# Antibody Fv design against a Chloroflexota bacterium DUF2255 family protein

Target sequence: MARETTLQRLRSSREVNITVKGRRSGRDISLPVWFVLDEGRSSLWLLPIRGSRSPWFRNLEADPQVRLEVGGESLSARASVQRDPAVVQDIVERFKARYTAREFERYYSGVDVAIEVPLSHGG

Starting Fv, numbered sequentially along each chain: VH: EVQLVESGGGLVQPGGSLRLSCAASGFNLEYYEIHWVRQAPGKGLEWVAYIFVQAGKSSYADSVKGRFTISADTSKNTAYLQMNSLRAEDTAVYYCARGKGFGGAYGGYGLGYWGQGTLVTVSS VL: DIQMTQSPSSLSASVGDRVTITCRASQSIGNYLAWYQQKPGKAPKLLIYSASSLYSGVPSRFSGSRSGTDFTLTISSLQPEDFATYYCQQSSFSDTYTFGQGTKVEIK

This is the structural model for those sequences.
Amino acid sequence: MARETTLQRLRSSREVNITVKGRRSGRDISLPVWFVLDEGRSSLWLLPIRGSRSPWFRNLEADPQVRLEVGGESLSARASVQRDPAVVQDIVERFKARYTAREFERYYSGVDVAIEVPLSHGG
Amino acid sequence: EVQLVESGGGLVQPGGSLRLSCAASGFNLEYYEIHWVRQAPGKGLEWVAYIFVQAGKSSYADSVKGRFTISADTSKNTAYLQMNSLRAEDTAVYYCARGKGFGGAYGGYGLGYWGQGTLVTVSS
Amino acid sequence: DIQMTQSPSSLSASVGDRVTITCRASQSIGNYLAWYQQKPGKAPKLLIYSASSLYSGVPSRFSGSRSGTDFTLTISSLQPEDFATYYCQQSSFSDTYTFGQGTKVEIK
């Protein structure tokens, strides 16, 4: 029920708020990010804007627990890092399809990792 | 609550330099565009520059390129505008403003939060 | 560079009037257009973003529209607090942010 509501909110939203733990401070770090849904895998994909050099990615590497928030709904999950260039390039193409190549190329550089966040945890 | 507070304005002679500060609170400045917009006395708004720390990007209006440098110190949650080779036409109230984060609607997300401004006067 | 041309430069109106302000972009900018209100001695306030989206807390009498490179801000029934200067801004289209020259709305 809460999971279905969260999925509905993600389908209708162009951004999601993520929270990761700061690796030095231990405090929560929250920011809005783009995402693409992968409904076949029951997951969503994130791309750090400067790849593995992005500060929030380095926090996620230290603690892969991430909270997603959209439309008043939230979900916590353990993210996984994908470094295979073929996988990363596939996710980049999905982002370009969703957000346009122009907007993607305006801000993204050095994208060398993709982050998968499961939306369905053994449940 | 989101707040932006400018400081560092004052009187300076032509050819001089000045550094403005924009202290942000209520949000992490790293994840939003931070803009400087100026308004000469009795005139309209003129966009000056932005920085987007997360993307490693900044941009400047042609009128200030080569003379002004925008920067940020994320540990202090503060943006700066270093203004060199100042001219009389740089006299204005300087506002900092928060633009879009990485989300938001297509078609741009205007400047939703503004400081109260700091006056820079360039005069002999 | 993208130029934003506002018209009129000023207008006089009475409380209750319908007011229309126009902004033209020198080239296509899609929906990358914002409208601001500014009162003397105050910072600008965002009214409309993405050409037609109403910003949080802005009264519904304000609306924005686009036809090609022409953008319109409409105040359906002018209120005393609406006497101000209005600016359009191309926002984020070309990595720069160009304002129009402004439109002053004055009491008749």

Every structure and binding outcome described here was predicted by computation, not measured.

## VH Gly103→Phe / VL Phe93→Tyr

VH Gly103→Phe / VL Phe93→Tyr reduced predicted binding, so the starting design remained the current lead. The backbone of VH Gly103, in CDR-H3, had hydrogen-bonded to target Glu15. VL Phe93, in CDR-L3, had rested against target Arg102 and made a backbone hydrogen bond to it. The candidate had no reliable pose. A ring in place of glycine may have crowded the loop, but the two mutations could not be judged separately.

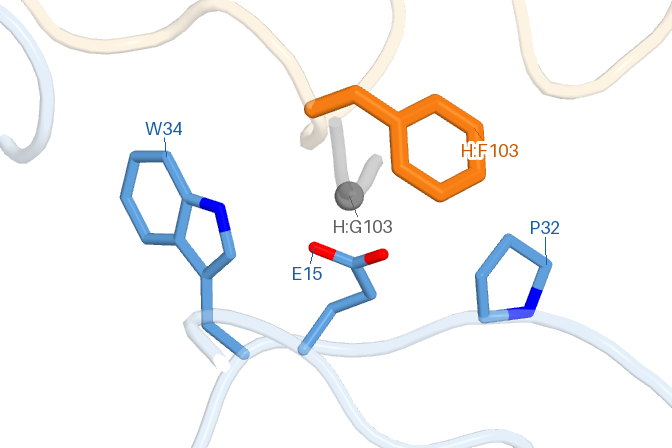
VH Gly103→Phe near target Glu15, Pro32 and Trp34, with the old side chain gray, the new one orange and target residues blue. In every panel, a dashed line is a polar contact in that particular model; the description keeps to bonds found in a majority of the models.

## VH Gly56→Leu / VL Ser92→Gly

With VH Gly56→Leu / VL Ser92→Gly, predicted binding was stronger, and this candidate became the current lead. In CDR-H2, VH Gly56 had only grazed target Arg50, whereas leucine settled against it, plausibly using the nonpolar stretch of the arginine side chain. VL Gly92 kept the backbone hydrogen bond to target Arg106, which needs no side chain. VH Ala55 lost its packing with target Tyr107. The leucine contact is an attractive explanation, though neither mutation was tested alone.

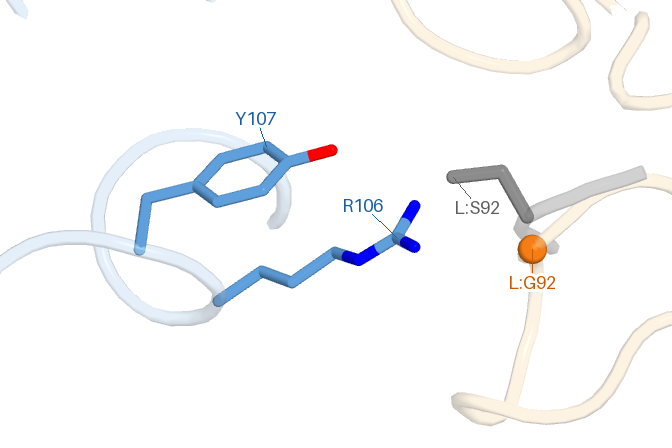
VL Ser92→Gly beside target Arg106 and Tyr107.

## VH Leu56→Gly / VL Gly92→Asp

VH Leu56→Gly / VL Gly92→Asp was predicted to be damaging and was not kept. It removed the side chain lying against target Arg50 and put an acid where the VL backbone had bonded to target Arg106. Aspartate might seem a natural partner for arginine, but the complex was too uncertain to show any such pairing.

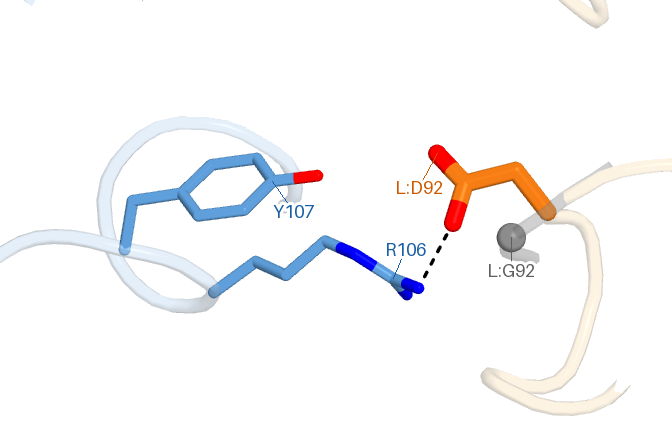
VL Gly92→Asp with target Arg106 and Tyr107.

## VH Leu56→Trp / VL Phe93→Glu

VH Leu56→Trp / VL Phe93→Glu gave weaker predicted binding than the current lead, which was retained. Both original residues had offered nonpolar surface to target arginines, VH Leu56 to Arg50 and VL Phe93 to Arg102. No dependable pose emerged. Tryptophan may have been too bulky, or glutamate a poor substitute for the aromatic face.

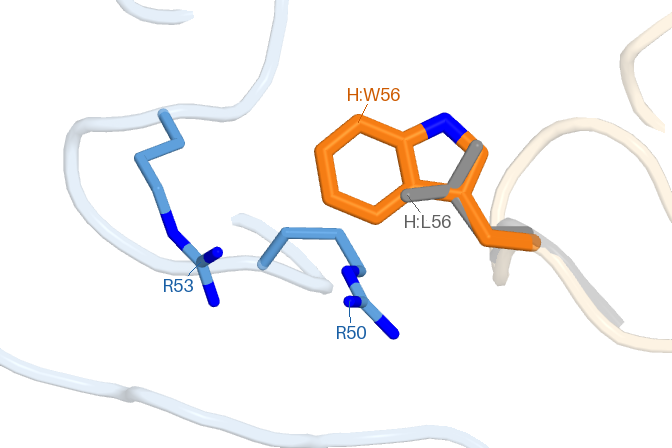
VH Leu56→Trp near target Arg50 and Arg53.

## VH Lys57→Asn / VH Gly107→Tyr / VL Tyr97→Ile

After VH Lys57→Asn / VH Gly107→Tyr / VL Tyr97→Ile, predicted binding fell sharply, and the candidate was dropped. VH Lys57 had hydrogen-bonded to the backbone of target Arg106, despite their like charges, and VL Tyr97 had bonded to the same residue. VH Gly107 had just brushed target Glu103. The new binding mode was unresolved. Disturbing both partners of the arginine, or adding bulk to CDR-H3, may have outweighed any relief of charge repulsion.

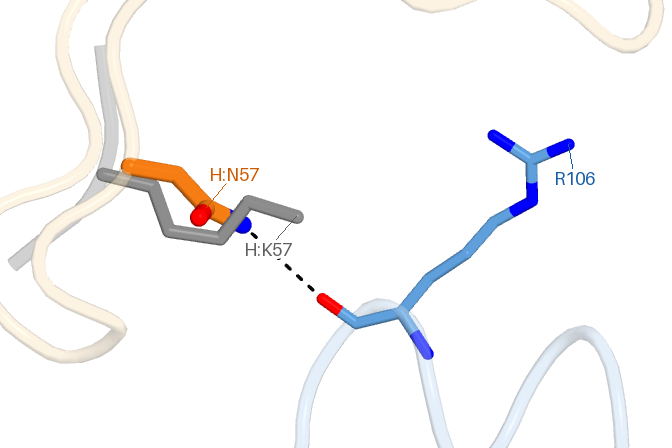
VH Lys57→Asn next to target Arg106.

## VH Tyr109→Phe

VH Tyr109→Phe was predicted to be tolerated, with binding essentially unchanged, and the current lead kept its tyrosine. Neither side chain at this CDR-H3 position touched the target consistently, which probably explains why the hydroxyl mattered little. The hydrogen bond from VL Tyr97 to target Arg106 disappeared without evident cost.

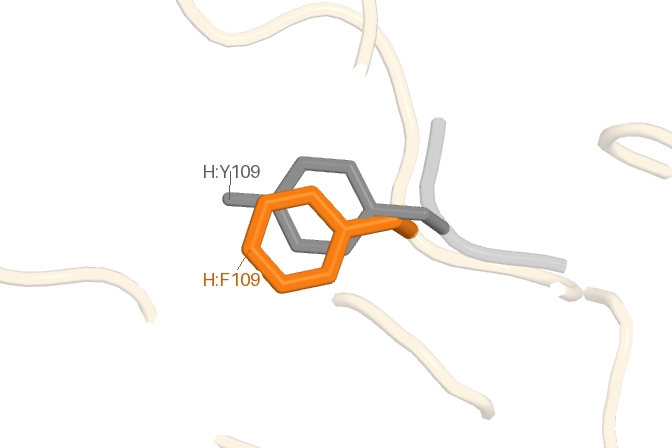
VH Tyr109→Phe, with no target residue close enough to draw.

## VH Phe102→Leu

VH Phe102→Leu improved predicted binding and was carried forward. In CDR-H3, the phenylalanine had contacted target Trp34, Ile49, Tyr107 and Tyr108. Leucine retained only Ile49, while VH Tyr32 came to rest against target Pro32. The smaller hydrophobic side chain may have let the loops seat better, but the contacts alone do not explain the gain.

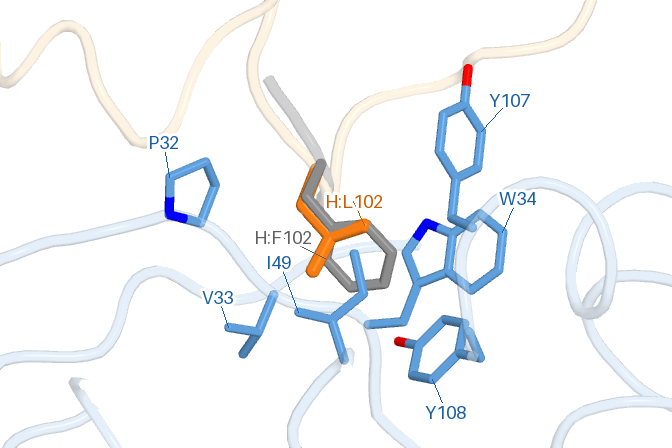
VH Phe102→Leu among target Pro32, Val33, Trp34, Ile49, Tyr107 and Tyr108.

## VH Gln54→Tyr

VH Gln54→Tyr greatly reduced predicted binding, so glutamine stayed. In CDR-H2, VH Gln54 had lain against target Ile49, with its backbone hydrogen-bonded to target Arg50. Tyrosine reached target Leu31, Ile49 and Trp56 and hydrogen-bonded to the tryptophan, while VH Leu102 picked up target Tyr107. The backbone bond to Arg50 was lost, however. Fitting the ring may have displaced the loop at a cost the added contacts could not repay.

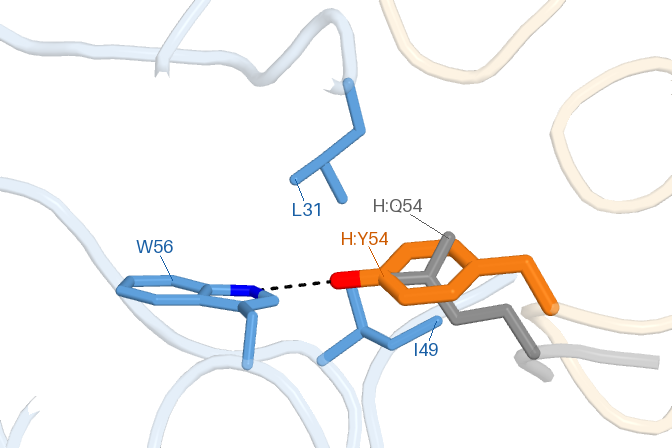
VH Gln54→Tyr with target Leu31, Ile49 and Trp56.

## VH Tyr31→Ile / VH Ala55→Leu

VH Tyr31→Ile / VH Ala55→Leu was predicted to be highly damaging and was set aside. VH Tyr31, in CDR-H1, had covered Ile29 and Leu31 on a target strand, while VH Ala55 had lightly touched target Ile49 and Tyr107. The candidate could not be placed reliably. Isoleucine lacks the ring's reach, and leucine may not have fitted the space around the alanine.

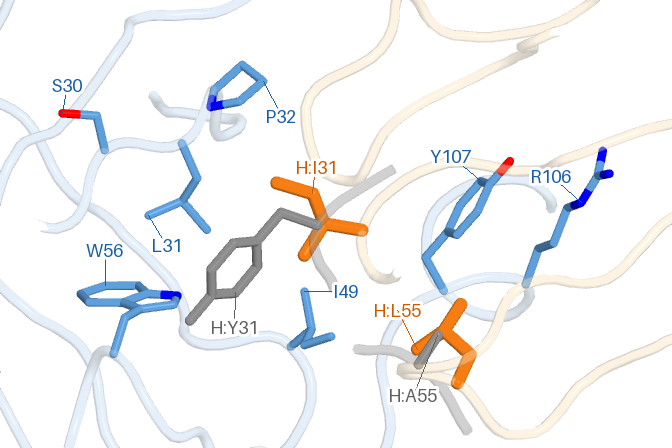
VH Tyr31→Ile / VH Ala55→Leu near target Leu31, Pro32, Ile49 and Tyr107.

## VH Tyr32→Leu / VH Leu102→Lys / VL Tyr97→Val

For VH Tyr32→Leu / VH Leu102→Lys / VL Tyr97→Val, predicted binding was weaker, and the current lead stood. VH Leu32 preserved the contact with target Pro32. VH Lys102 gave up target Ile49 and only skimmed target Trp34, and VL Val97, lacking a hydroxyl, lost the bond to target Arg106. A charge in this hydrophobic patch is a plausible cause, though it was not isolated.

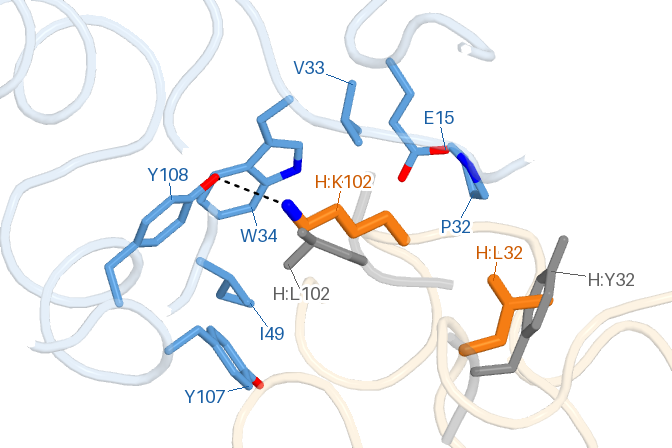
VH Leu102→Lys / VH Tyr32→Leu near target Pro32, Trp34 and Ile49.

## VH Tyr31→Leu / VH Leu56→Asp / VL Gly92→Ser

VH Tyr31→Leu / VH Leu56→Asp / VL Gly92→Ser left predicted binding much weaker and was discarded. VH Leu31 still met target Leu31 but no longer Ile29. VH Asp56 lay against target Arg50 without forming a salt bridge, and VL Ser92 kept the backbone bond to target Arg106.

Elsewhere, VH Ala55 regained its packing with target Tyr107 and VH Lys100 formed a salt bridge with target Glu103, but VH Gln54 lost its backbone bond to target Arg50. That bond had also vanished with VH Gln54→Tyr, suggesting that it marks a well-seated CDR-H2.

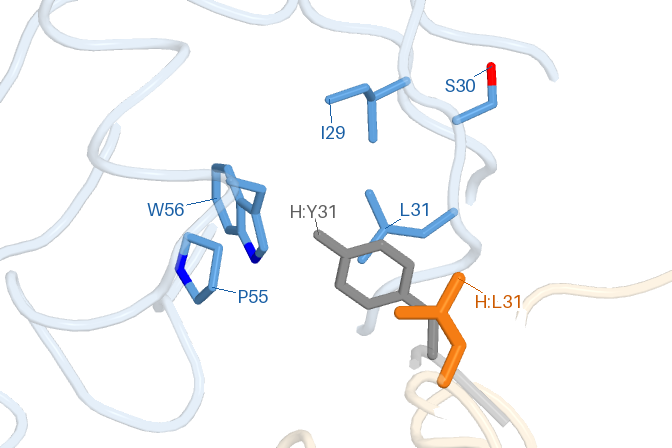
VH Tyr31→Leu beside target Ile29, Leu31 and Trp56.

## VH Tyr31→Leu / VH Ala55→Lys / VH Gly107→Asp

With VH Tyr31→Leu / VH Ala55→Lys / VH Gly107→Asp, predicted binding was severely reduced, and none of the mutations was kept. Besides removing the ring from target Ile29 and Leu31, the candidate put a long, charged side chain near target Ile49 and Tyr107. It also added an acid at VH Gly107, which had no persistent target contact in the current lead. Without a trustworthy pose, the cause remained open.

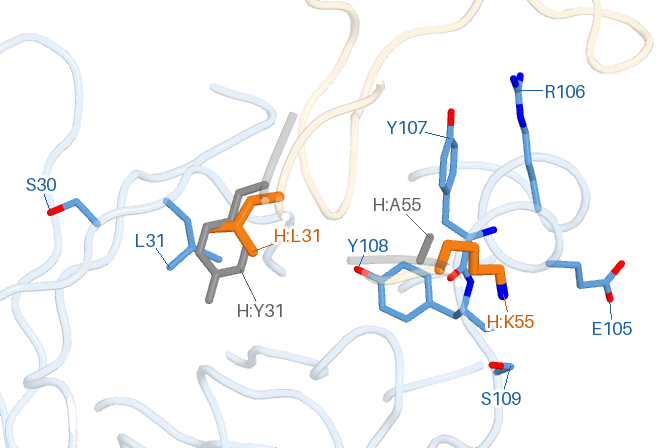
VH Tyr31→Leu / VH Ala55→Lys with target Leu31, Arg106 and Tyr107.

## VH Tyr31→Arg / VH Gly104→Glu

VH Tyr31→Arg / VH Gly104→Glu was predicted to be strongly damaging, leaving the current lead in place. Arginine replaced the ring on hydrophobic target Ile29 and Leu31. Glutamate entered CDR-H3 where glycine had grazed target Glu15 and Trp34. Both charges seem ill-suited, with glutamate risking repulsion from Glu15, but the pose was too uncertain to confirm this.

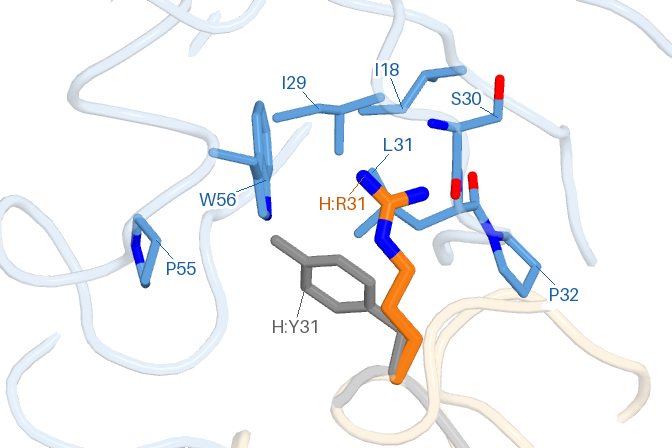
VH Tyr31→Arg, laid onto the earlier design's pose, near target Ile29, Leu31 and Trp56.

## VH Tyr31→Val / VH Phe52→Asp / VH Gly101→Phe

VH Tyr31→Val / VH Phe52→Asp / VH Gly101→Phe caused a large drop in predicted binding and was not adopted. It removed the aromatic rings that had met target Ile29 and Leu31 (VH Tyr31) and target Tyr107 (VH Phe52). It also added bulk where VH Gly101 had just reached target Pro32. Lost packing and crowding were both possible, as no clear binding mode was found.

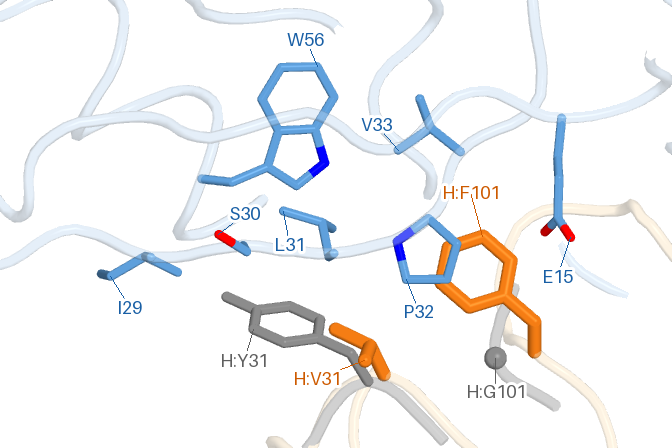
VH Tyr31→Val / VH Gly101→Phe, laid onto the earlier design's pose, near target Ile29, Leu31 and Pro32.

## VH Gly104→Ser / VL Ser94→Tyr

VH Gly104→Ser / VL Ser94→Tyr weakened predicted binding, so the current lead was retained. Like the residues they replaced, VH Ser104 made only glancing contact with target Glu15 and Trp34, and VL Tyr94 with target Arg102. VH Lys100 gained a salt bridge with target Glu103, and VH Leu102 gained packing with target Tyr107. These contacts do not account for the decline.

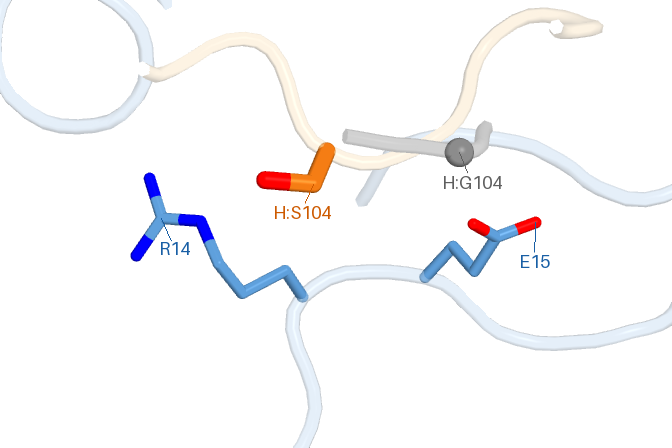
VH Gly104→Ser beside target Arg14 and Glu15.

## VH Tyr32→Ile / VH Gly99→Leu / VH Gly104→Leu

With VH Tyr32→Ile / VH Gly99→Leu / VH Gly104→Leu, predicted binding was improved, and the candidate became the current lead. VH Ile32 gave up the contact with target Pro32, and VH Leu99 lightly touched target Tyr107 where glycine had made no lasting contact. VH Leu104 nestled against target Trp34, Tyr107 and Tyr108 and made a backbone hydrogen bond to target Glu15.

VH Glu33 gained a salt bridge with target Arg106 and packing with target Tyr107, and VL Tyr32 gained packing with target Arg102. VH Tyr31 lost target Ile29, and VH Leu102 lost target Ile49. Leucine at VH 104 plausibly suited the aromatic cluster better than serine or glutamate, but the gain belongs to the three mutations together.

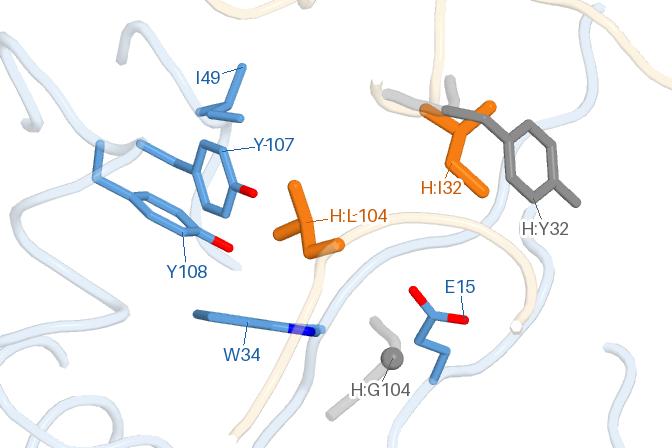
VH Gly104→Leu / VH Tyr32→Ile, with the old binder laid onto the new pose, near target Glu15, Trp34, Tyr107 and Tyr108.

## Final design

The best design overall carried VH Tyr32→Ile / Gly56→Leu / Gly99→Leu / Phe102→Leu / Gly104→Leu and VL Ser92→Gly. Its predicted binding was far stronger than that of the starting Fv, and its interface was modelled with confidence.

Final sequence: VH: EVQLVESGGGLVQPGGSLRLSCAASGFNLEYIEIHWVRQAPGKGLEWVAYIFVQALKSSYADSVKGRFTISADTSKNTAYLQMNSLRAEDTAVYYCARLKGLGLAYGGYGLGYWGQGTLVTVSS VL: DIQMTQSPSSLSASVGDRVTITCRASQSIGNYLAWYQQKPGKAPKLLIYSASSLYSGVPSRFSGSRSGTDFTLTISSLQPEDFATYYCQQSGFSDTYTFGQGTKVEIK

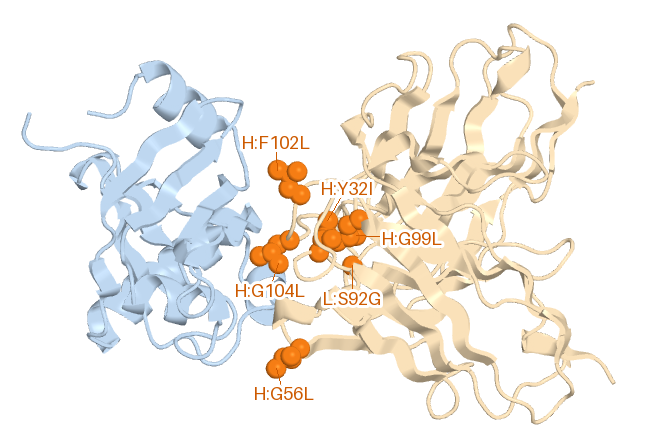
The final complex, with the target pale blue, the binder pale orange and side chains that differ from the start as orange spheres.

## What the target wants from a binder

The predictions favored medium-sized hydrophobic side chains at VH 102, against target Pro32, at VH 104, against target Trp34, Tyr107 and Tyr108, and at VH 56, against target Arg50. Leucine served at all three, though only VH Leu102 was tested alone.

The favored design also kept its aromatic contacts: VH Tyr31 with target Leu31 and Pro32, VH Phe52 with target Ile49 and Tyr107, and VH Tyr106 with target Arg14, Tyr99 and Glu103. VL Tyr32 and VL Phe93 both met target Arg102.

Polar partners surrounded target Arg106, namely VH Glu33, VH Lys57 and VL Tyr97. Binder backbone supplied further hydrogen bonds, from VH Gln54 to target Arg50, from VH Gly103 and Leu104 to target Glu15, and from VH Gly107 to target Glu103.

The predictions argued most directly against tyrosine at VH 54. They also disfavored replacing VH Tyr31, enlarging VH Ala55, Gly101, Gly103 or Gly107, and placing charges in the hydrophobic patches, although those mutations were only seen in combination. Extra contacts or a new salt bridge did not by themselves mean stronger predicted binding.